The target is a resolvase/invertase-type recombinase catalytic domain-containing protein from Zetaproteobacteria.

Target sequence: MLRPAFTQHLADTLLAGKHVNLISPHGRGRRQTLLDLETLLDDVVVRKIDLKREQNKWQSWLEDTLILSVQVIVIIHNFDVYFRSTIELDLERLSQQNNLTFLCIVEHEITHNVYSVQSIILPL

Starting nanobody, numbered sequentially along the chain: QVQLQESGGGLVQPGGSLRLSCAASGSISSLRTMGWYRQPPGKQREWVATITRNGAIEYADSVKGRFAISRDNAKNTVYLQMNDLKPEDTAVYYCNAAGKYWVSWGQGTQVTVSS

Folding the sequences together gives this model.
């Protein structure tokens, strides 16, 4: 595990229902840390979408996520690049579901007013 | 439920040092990580450092090399030794503890680094 203390803390924060924006500046090696994170999310459903590569699937992915009643960790890649007013409205729909906890992956800090979020910078 | 009590904040000159303490009590058997966040004036709370039960440690880049986190397992207490303090380290420092499905926060302790 590349960042064991950080990754354990991130996992437990998400499992506790706390939303996180993970700020991962370019070249920080976030891929291995996100893979390690998923190994620690063993008792919950993980739903993932990459807004850069899968934006055409957003609506169907959204509806499939909204029907879930179990605890879900939602991981959204490239969130800052593709965040737009339409996604903000859809996040509002998702955020009304108290079983969903968001991990949004960004390269730079962003703000929105949809839900309370904790921004955490991925360490070297 | 885990309760956290911070201490050790104060006013210090740039280049100075402080040591923060955080004692954990209550249902600590499920505790997996302890650590520190800080909230600078007018900014969001930011992660500073985390230590696991096994002694694994990570630091935020902005404090690496200047801050040292440690723990006393017998007392369920973590410490943050802050050296070479800078005005940008001015913040309310919050102790944090986590386990599977729970997170707990202390009430915060003020650290002020005056130029």
């Amino acid at each position: 595990m590349l960042r064991p203390a950080f990754t354990q803390h991130l996992a437990d924060t998400l499992l506790a229902g706390k939303h996180v924006n993970l700020i991962s500046p370019h070249g920080r090696g976030r891929r291995q840390t996100l893979l390690d994170l998923e190994t620690l999310l063993d008792d919950v459903v993980v739903r993932k979408i990459d807004l850069k590569r899968e934006q055409n699937k957003w609506q169907s992915w959204l509806e499939d996520t909204l029907i879930l009643s179990v605890q879900v960790i939602v991981i959204i890649h490239n969130f800052d690049v593709y965040f737009r007013s339409t996604i903000e409205l859809d996040l509002e729909r998702l955020s009304q579901q108290n079983n969903l906890t968001f991990l949004c992956i960004v390269e730079h800090e962003i703000t929105h007013n949809v839900y309370s979020v904790q921004s955490i910078i991925l360490p070297l | 439920q885990v309760q956290l009590q911070e201490s050790g904040g104060g006013l210090v000159q740039p280049g100075g040092s402080l040591r923060l303490s955080c004692a954990a009590s209550g249902s600590i058997s499920s505790l997996r990580t302890m650590g520190w966040y800080r909230q600078p004036p007018g900014k969001q709370r930011e992660w500073v450092a985390t230590i696991t039960r096994n002694g694994a440690i990570e630091y935020a880049d902005s404090v690496k090399g200047r801050f040292a986190i440690s723990r006393d397992n017998a007392k369920n207490t973590v410490y943050l030794q802050m050296n070479d303090l800078k005005p940008e380290d001015t913040a309310v420092y919050y102790c944090n503890a986590a386990g599977k499905y729970w997170v707990s926060w202390g009430q915060g302790t003020q650290v002020t680094v005056s130029s």

All structures and binding changes described here come from computer predictions, not from experiments.

What does T33L do in the nanobody's CDR1?

Prediction: The design ranks far worse than the starting template. T33 rests against the target's helical Q8 and H9, whereas the leucine version cannot be placed on the target with confidence. Leucine is longer and has no hydroxyl, which may suit this polar spot poorly.

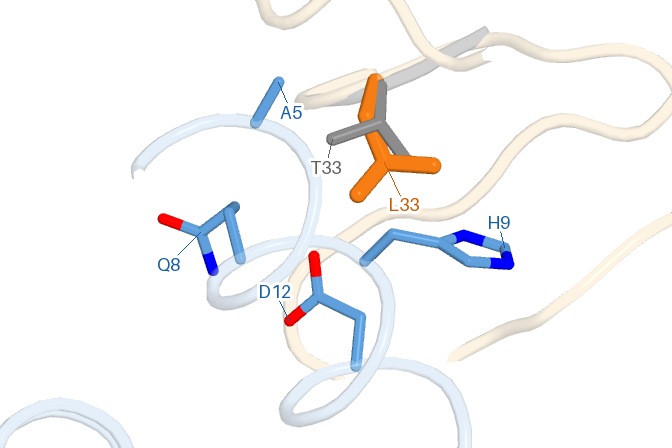
T33L overlaid on the template's pose near target Q8 and H9, with the old side chain gray, the new one orange and target residues blue. The close-ups each come from a single predicted structure, whose polar contacts are dashed; the text goes by what most predictions agree on, which may be fewer bonds.

How does E58Q in CDR2 fare?

Prediction: It ranks much worse. E58 lies against the target's R3 and F6, and with glutamine there is no reliable docking arrangement. The swap keeps the shape but removes the negative charge, so charge may matter beside R3.

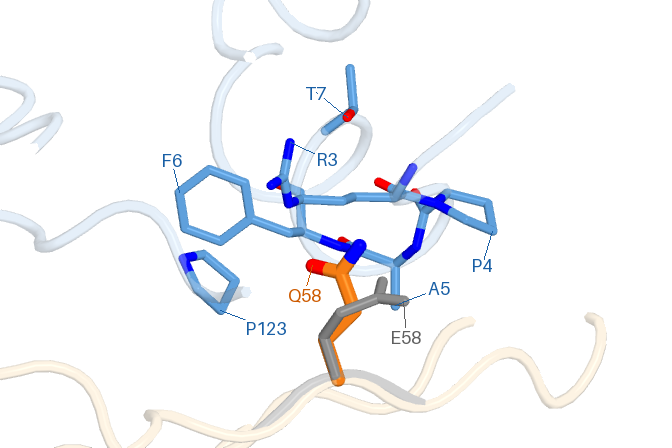
E58Q overlaid on the template's pose near target R3 and F6.

What about T52L, also in CDR2?

Prediction: This swap is predicted to impair binding severely. T52 touches the target's A5, while the position of the L52 design is uncertain. A larger side chain may not fit so close to the helix.

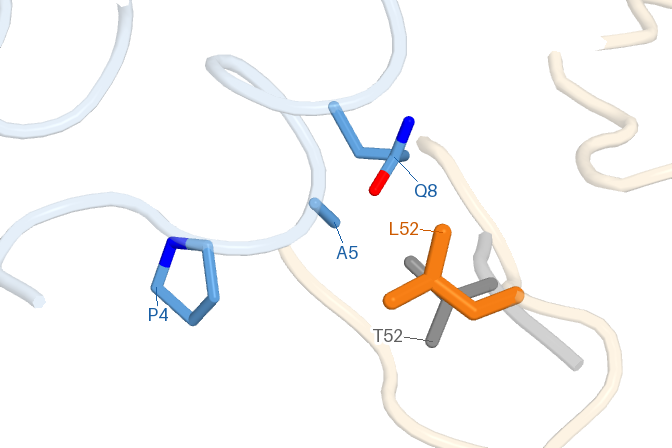
T52L with target P4, A5 and Q8.

What happens with G99P in CDR3?

Prediction: The design ranks far worse. G99 only grazes the target's D12, yet the proline version yields no dependable complex. Proline restricts the backbone and removes an amide hydrogen, so it may distort the loop.

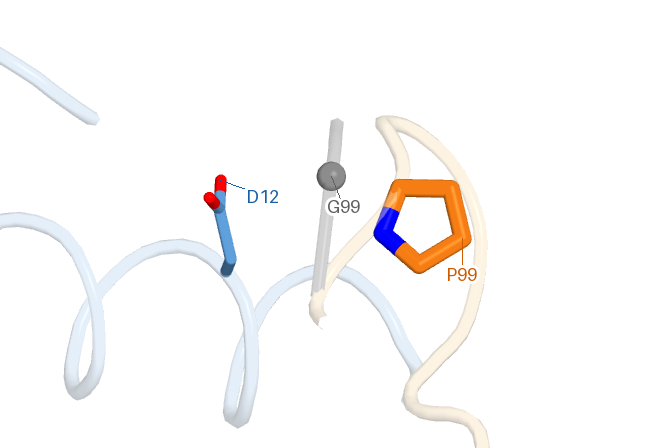
G99P overlaid on the template's pose near target D12.

How does E58D+Y101F compare with the template?

Prediction: It ranks better and becomes the new template. In CDR2, D58 keeps the contacts with the target's R3 and F6, adds A5, and hydrogen bonds to the backbone of A5 and F6. The shorter acid seems well placed to cap the start of this helix, where backbone amides lack partners. In CDR3, F101 sits against target L15 as the tyrosine did.

Elsewhere, binder N96 gains a hydrogen bond to target H9, while binder T33 and W47 lose touch with H9 and I120, respectively. Since the swaps come together, neither can take the credit alone.

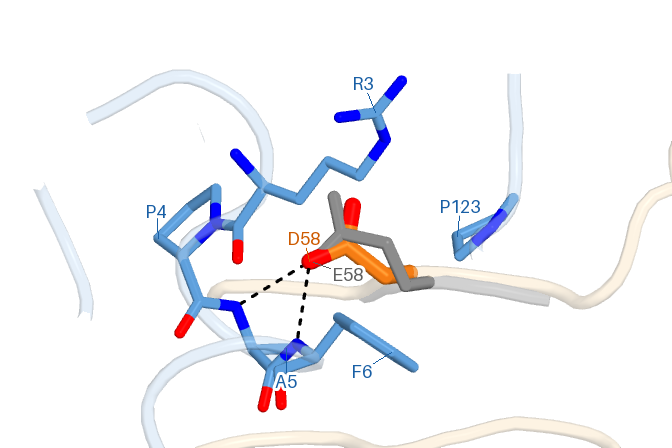
E58D with target R3, A5 and F6.

What is the effect of G99K?

Prediction: The swap is predicted to improve binding and is carried forward. Like the glycine, K99 only brushes the target's D12. Neighboring binder A98 now meets D12, and the N96 hydrogen bond to target H9 disappears. A small loop shift or a general attraction to the acidic D12 could help, but no new salt bridge explains the gain.

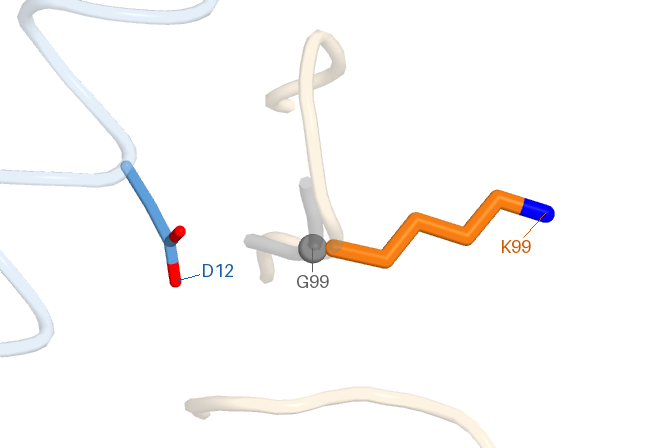
G99K beside target D12.

And a lysine two positions along, F101K?

Prediction: This design ranks far worse. K101 still reaches the target's L15 and adds a hydrogen bond to Q71, while binder T33 regains target H9. These additions apparently cannot make up for replacing a flat, nonpolar ring with a flexible, charged chain beside a leucine.

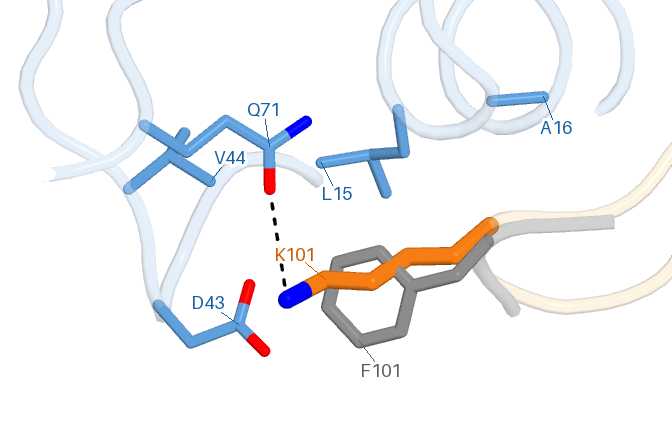
F101K with target L15, D43 and Q71.

What does T50N do in CDR2?

Prediction: A large drop in rank follows. T50 nestles against the target's A5 and H9, and with asparagine the nanobody finds no convincing position. The more polar amide may be a poor substitute for threonine's compact, branched shape.

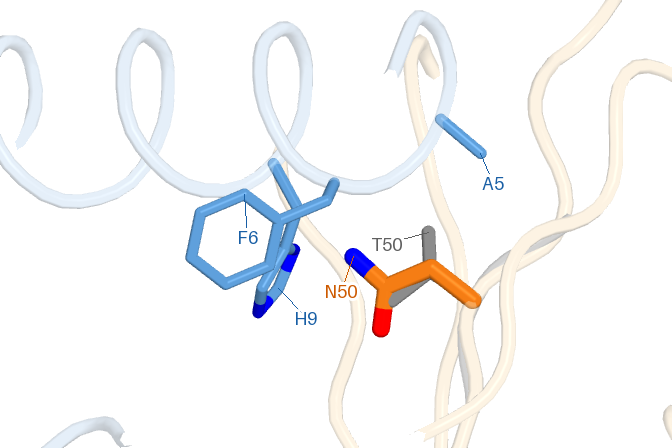
T50N with target A5, F6 and H9.

How does K100R in CDR3 turn out?

Prediction: It is predicted to impair binding greatly. K100 lies along the target's D43 and forms a salt bridge with it. Arginine keeps the bridge but leans on L15 instead.

The framework contacts shift too. Binder Y37 moves from target Q118 to I120, binder Q44 picks up target I121, and binder W47 and D61 lose target P123. Binder T33 also regains target H9. The bulkier charged group may nudge the whole nanobody out of its preferred seat.

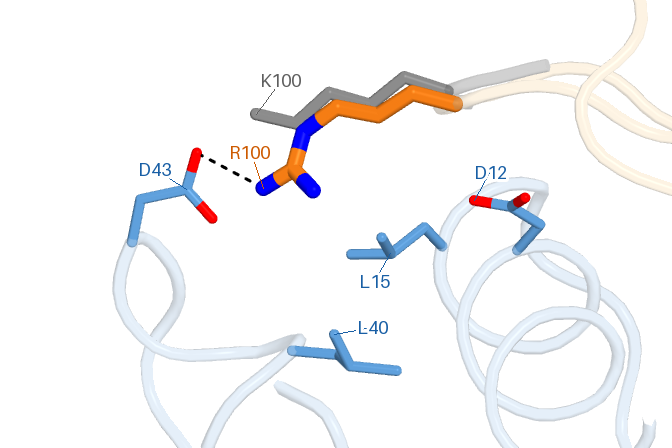
K100R with target D12, L15 and D43.

What comes of F101M?

Prediction: The design ranks much worse. Where F101 rests on the target's L15, methionine leaves the binding arrangement unresolved. Being hydrophobic is apparently not enough here, and the ring's rigid shape may count.

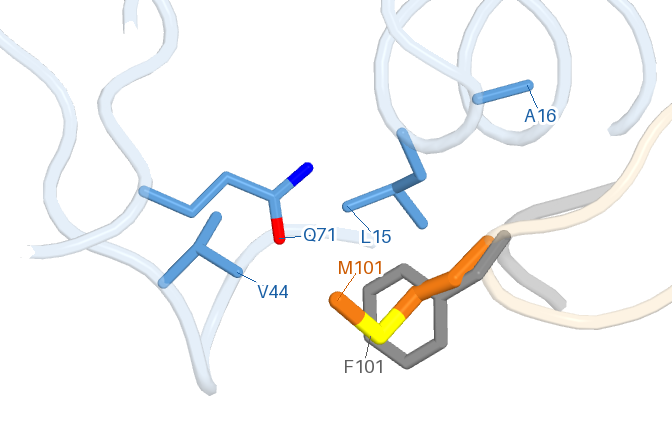
F101M with target L15, A16 and Q71.

How does V103I in CDR3 rank?

Prediction: It ranks better, and the template now includes it. Both valine and isoleucine contact the target's A16 and K18, at the end of the helix and the loop that follows. The partners are unchanged, so the extra carbon may simply fill the space more snugly.

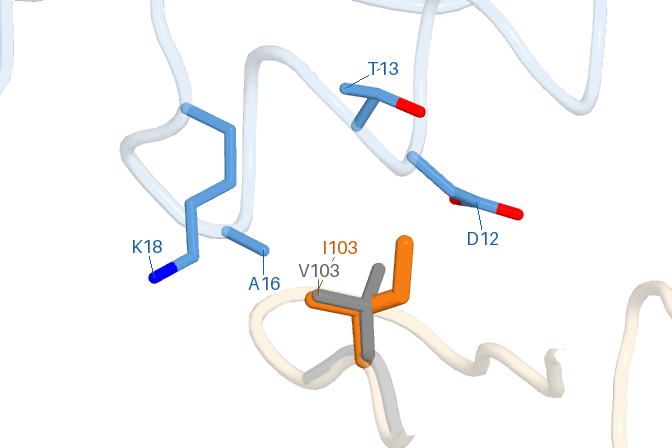
V103I with target T13, A16 and K18.

What happens with I57T+I103A?

Prediction: The pair ranks far worse. Position 57 in CDR2 hardly reaches the target's A5 with either side chain. A103 loses target K18 and only skims A16. Binder A56 and A98 also let go of target P4 and D12, and the backbone hydrogen bond from binder R45 to target Q118 is lost. New contacts from binder T33 and W105, to H9 and Q118, do not compensate. Lost bulk at 103 is a plausible cause, though I57T may contribute.

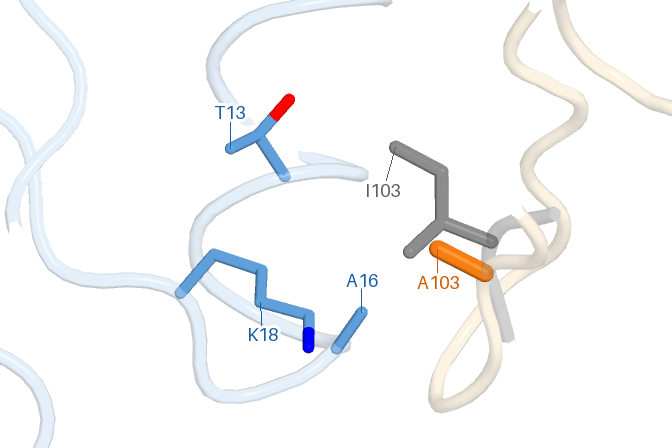
I103A with target T13, A16 and K18.

What does an acid do in the swap F101E?

Prediction: It is predicted to impair binding sharply. In this template F101 lies against the target's L15 and Q71, whereas glutamate makes only glancing contact with L15, A16 and Q71. The hydrogen bond from binder R45 to target Q118 also goes. Glutamate probably covers the leucine poorly and may be repelled by target D43 nearby.

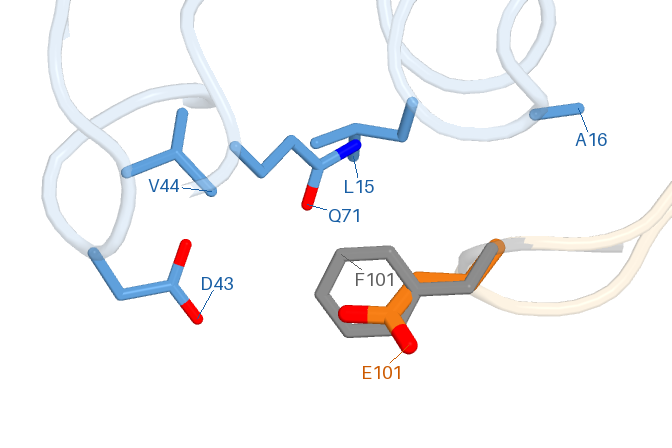
F101E with target L15, A16, D43 and Q71.

What if F101Y restores the original tyrosine?

Prediction: The design ranks far worse. Y101 keeps the target's L15 and Q71 and adds a hydrogen bond to D43. Binder T33 and N96 gain contacts with target H9, and binder I103 with T13, while the R45 bond to target Q118 is lost.

The contacts do not readily explain so large a fall, although the hydroxyl may pull the loop out of place. The result suggests that Y101F helped in the earlier pair, but the template has changed since.

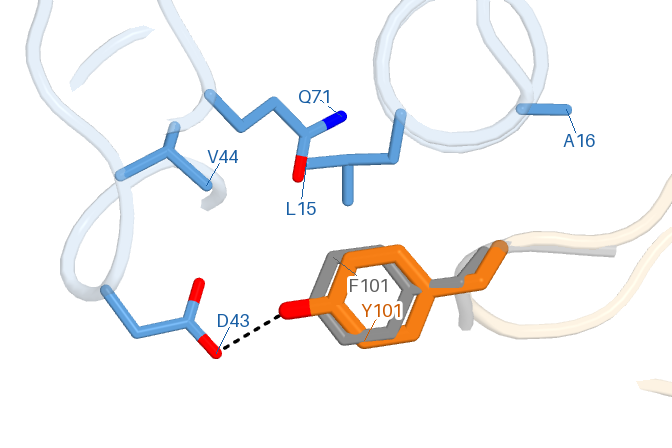
F101Y with target L15, D43 and Q71.

How does T50Y fare?

Prediction: It ranks much worse than the template. Y50 touches the target's A5 and H9 just as threonine does, so the contacts give no clear reason. Taken with T50N, it suggests a site that fits threonine closely and copes badly with larger side chains.

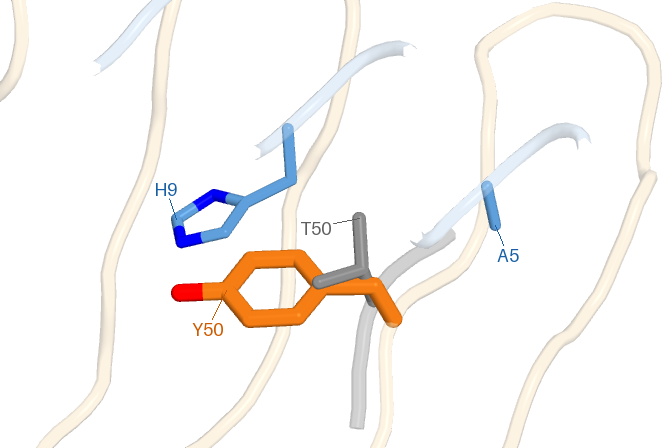
T50Y with target A5 and H9.

What is the effect of I103F?

Prediction: The rank is about the same, so the template keeps isoleucine. F103 holds on to the target's K18 and trades A16 for H9 and T13, further back along the helix. This position seems to have room for a larger nonpolar group, without any clear benefit.

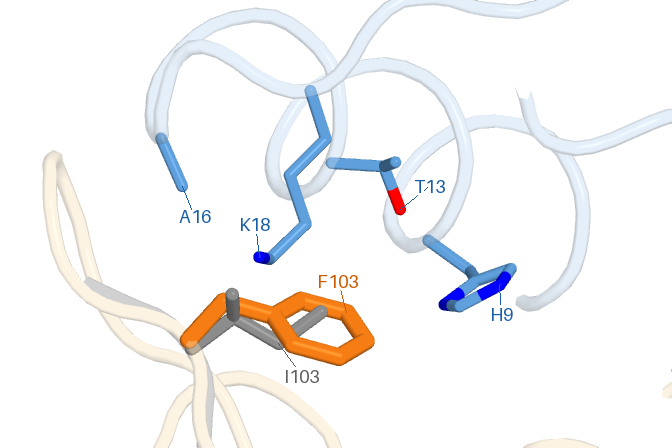
I103F with target H9, T13, A16 and K18.

What does R32Q+D58S do across CDR1 and CDR2?

Prediction: The design ranks far worse and docks differently. R32 forms a salt bridge with the target's D12, while Q32 ends up against D43. S58 has no stable partner, giving up the contacts with target R3, A5 and F6 and both backbone hydrogen bonds. Two likely anchors go at once, so their shares of the loss cannot be separated.

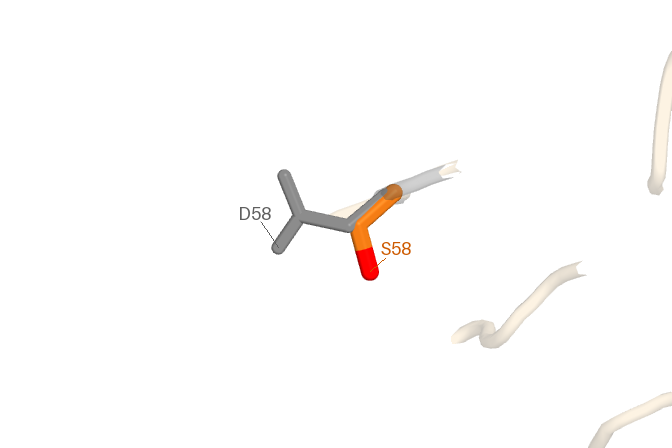
D58S, with the old binder overlaid on the new pose and no target residue near enough to draw.

How does T50I+D58R compare?

Prediction: This pair is predicted to impair binding heavily. The template's T50 meets the target's A5 and H9, and D58 holds the start of the helix, but the new design has no trustworthy placement. Arginine cannot accept aspartate's hydrogen bonds and brings positive charge near target R3, while isoleucine removes the hydroxyl at 50. Either could be responsible.

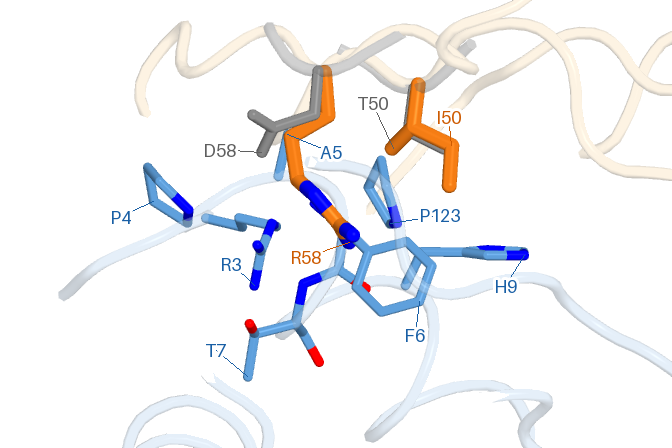
T50I+D58R overlaid on the template's pose near target R3, A5, F6 and H9.

What about F101L+I103V in CDR3?

Prediction: It ranks far worse. The template's F101 covers the target's L15 and Q71, and I103 covers A16 and K18, but with both made smaller the modelled complex is unreliable. Valine at 103 is compatible with docking in earlier templates, which casts suspicion on the lost ring, though F101L is not tried alone.

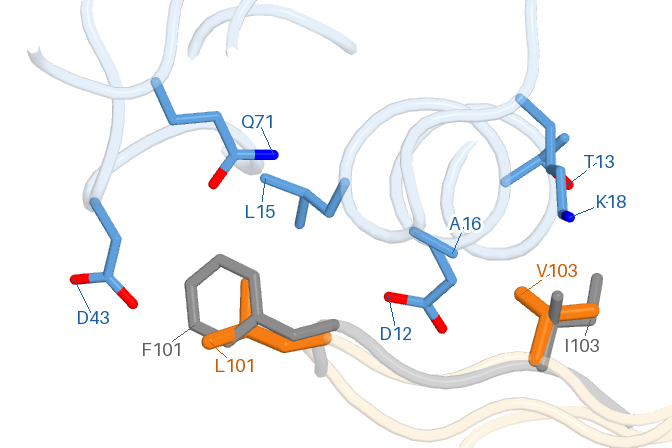
F101L+I103V with target L15, A16, K18 and Q71.

Which design is best overall?

Prediction: The template carrying E58D+G99K+Y101F+V103I ranks far better than the starting nanobody, and its interface is modelled with confidence.

Final sequence: QVQLQESGGGLVQPGGSLRLSCAASGSISSLRTMGWYRQPPGKQREWVATITRNGAIDYADSVKGRFAISRDNAKNTVYLQMNDLKPEDTAVYYCNAAKKFWISWGQGTQVTVSS

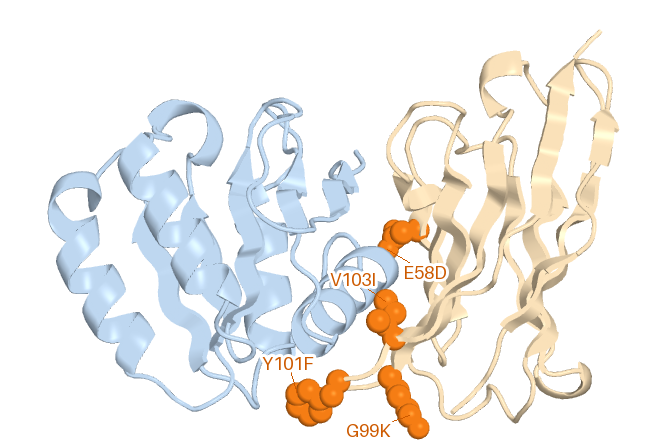
The final complex, with the target pale blue, the binder pale orange and the side chains that differ from the start as orange spheres.

What does this target want from a binder?

The predictions favor a close fit along the target's helix from P4 to A16. At its start, they favor aspartate at binder position 58, beside target R3 and bonded to the backbone of A5 and F6. Along its face, they favor compact threonines at binder 33, 50 and 52, with binder R32 paired to target D12.

In CDR3, the preferred set is lysine at 99, lysine at 100 for the salt bridge to target D43, phenylalanine at 101 against target L15 and Q71, and a sizeable nonpolar residue at 103 near target K18, where isoleucine and phenylalanine rank alike.

The binder's framework supplies further contacts, though no swap tests them. Y37, Q44 and R45 engage target H9, Q118 and S119, W47 meets target F6 and P123, and D61 and K64 hold target L124, with D61 also bridging to R28.

The predictions argue against enlarging the three threonines, removing the acid at 58, or placing proline at 99 or arginine at 100. They also disfavor every tested replacement for F101, even those that add a hydrogen bond.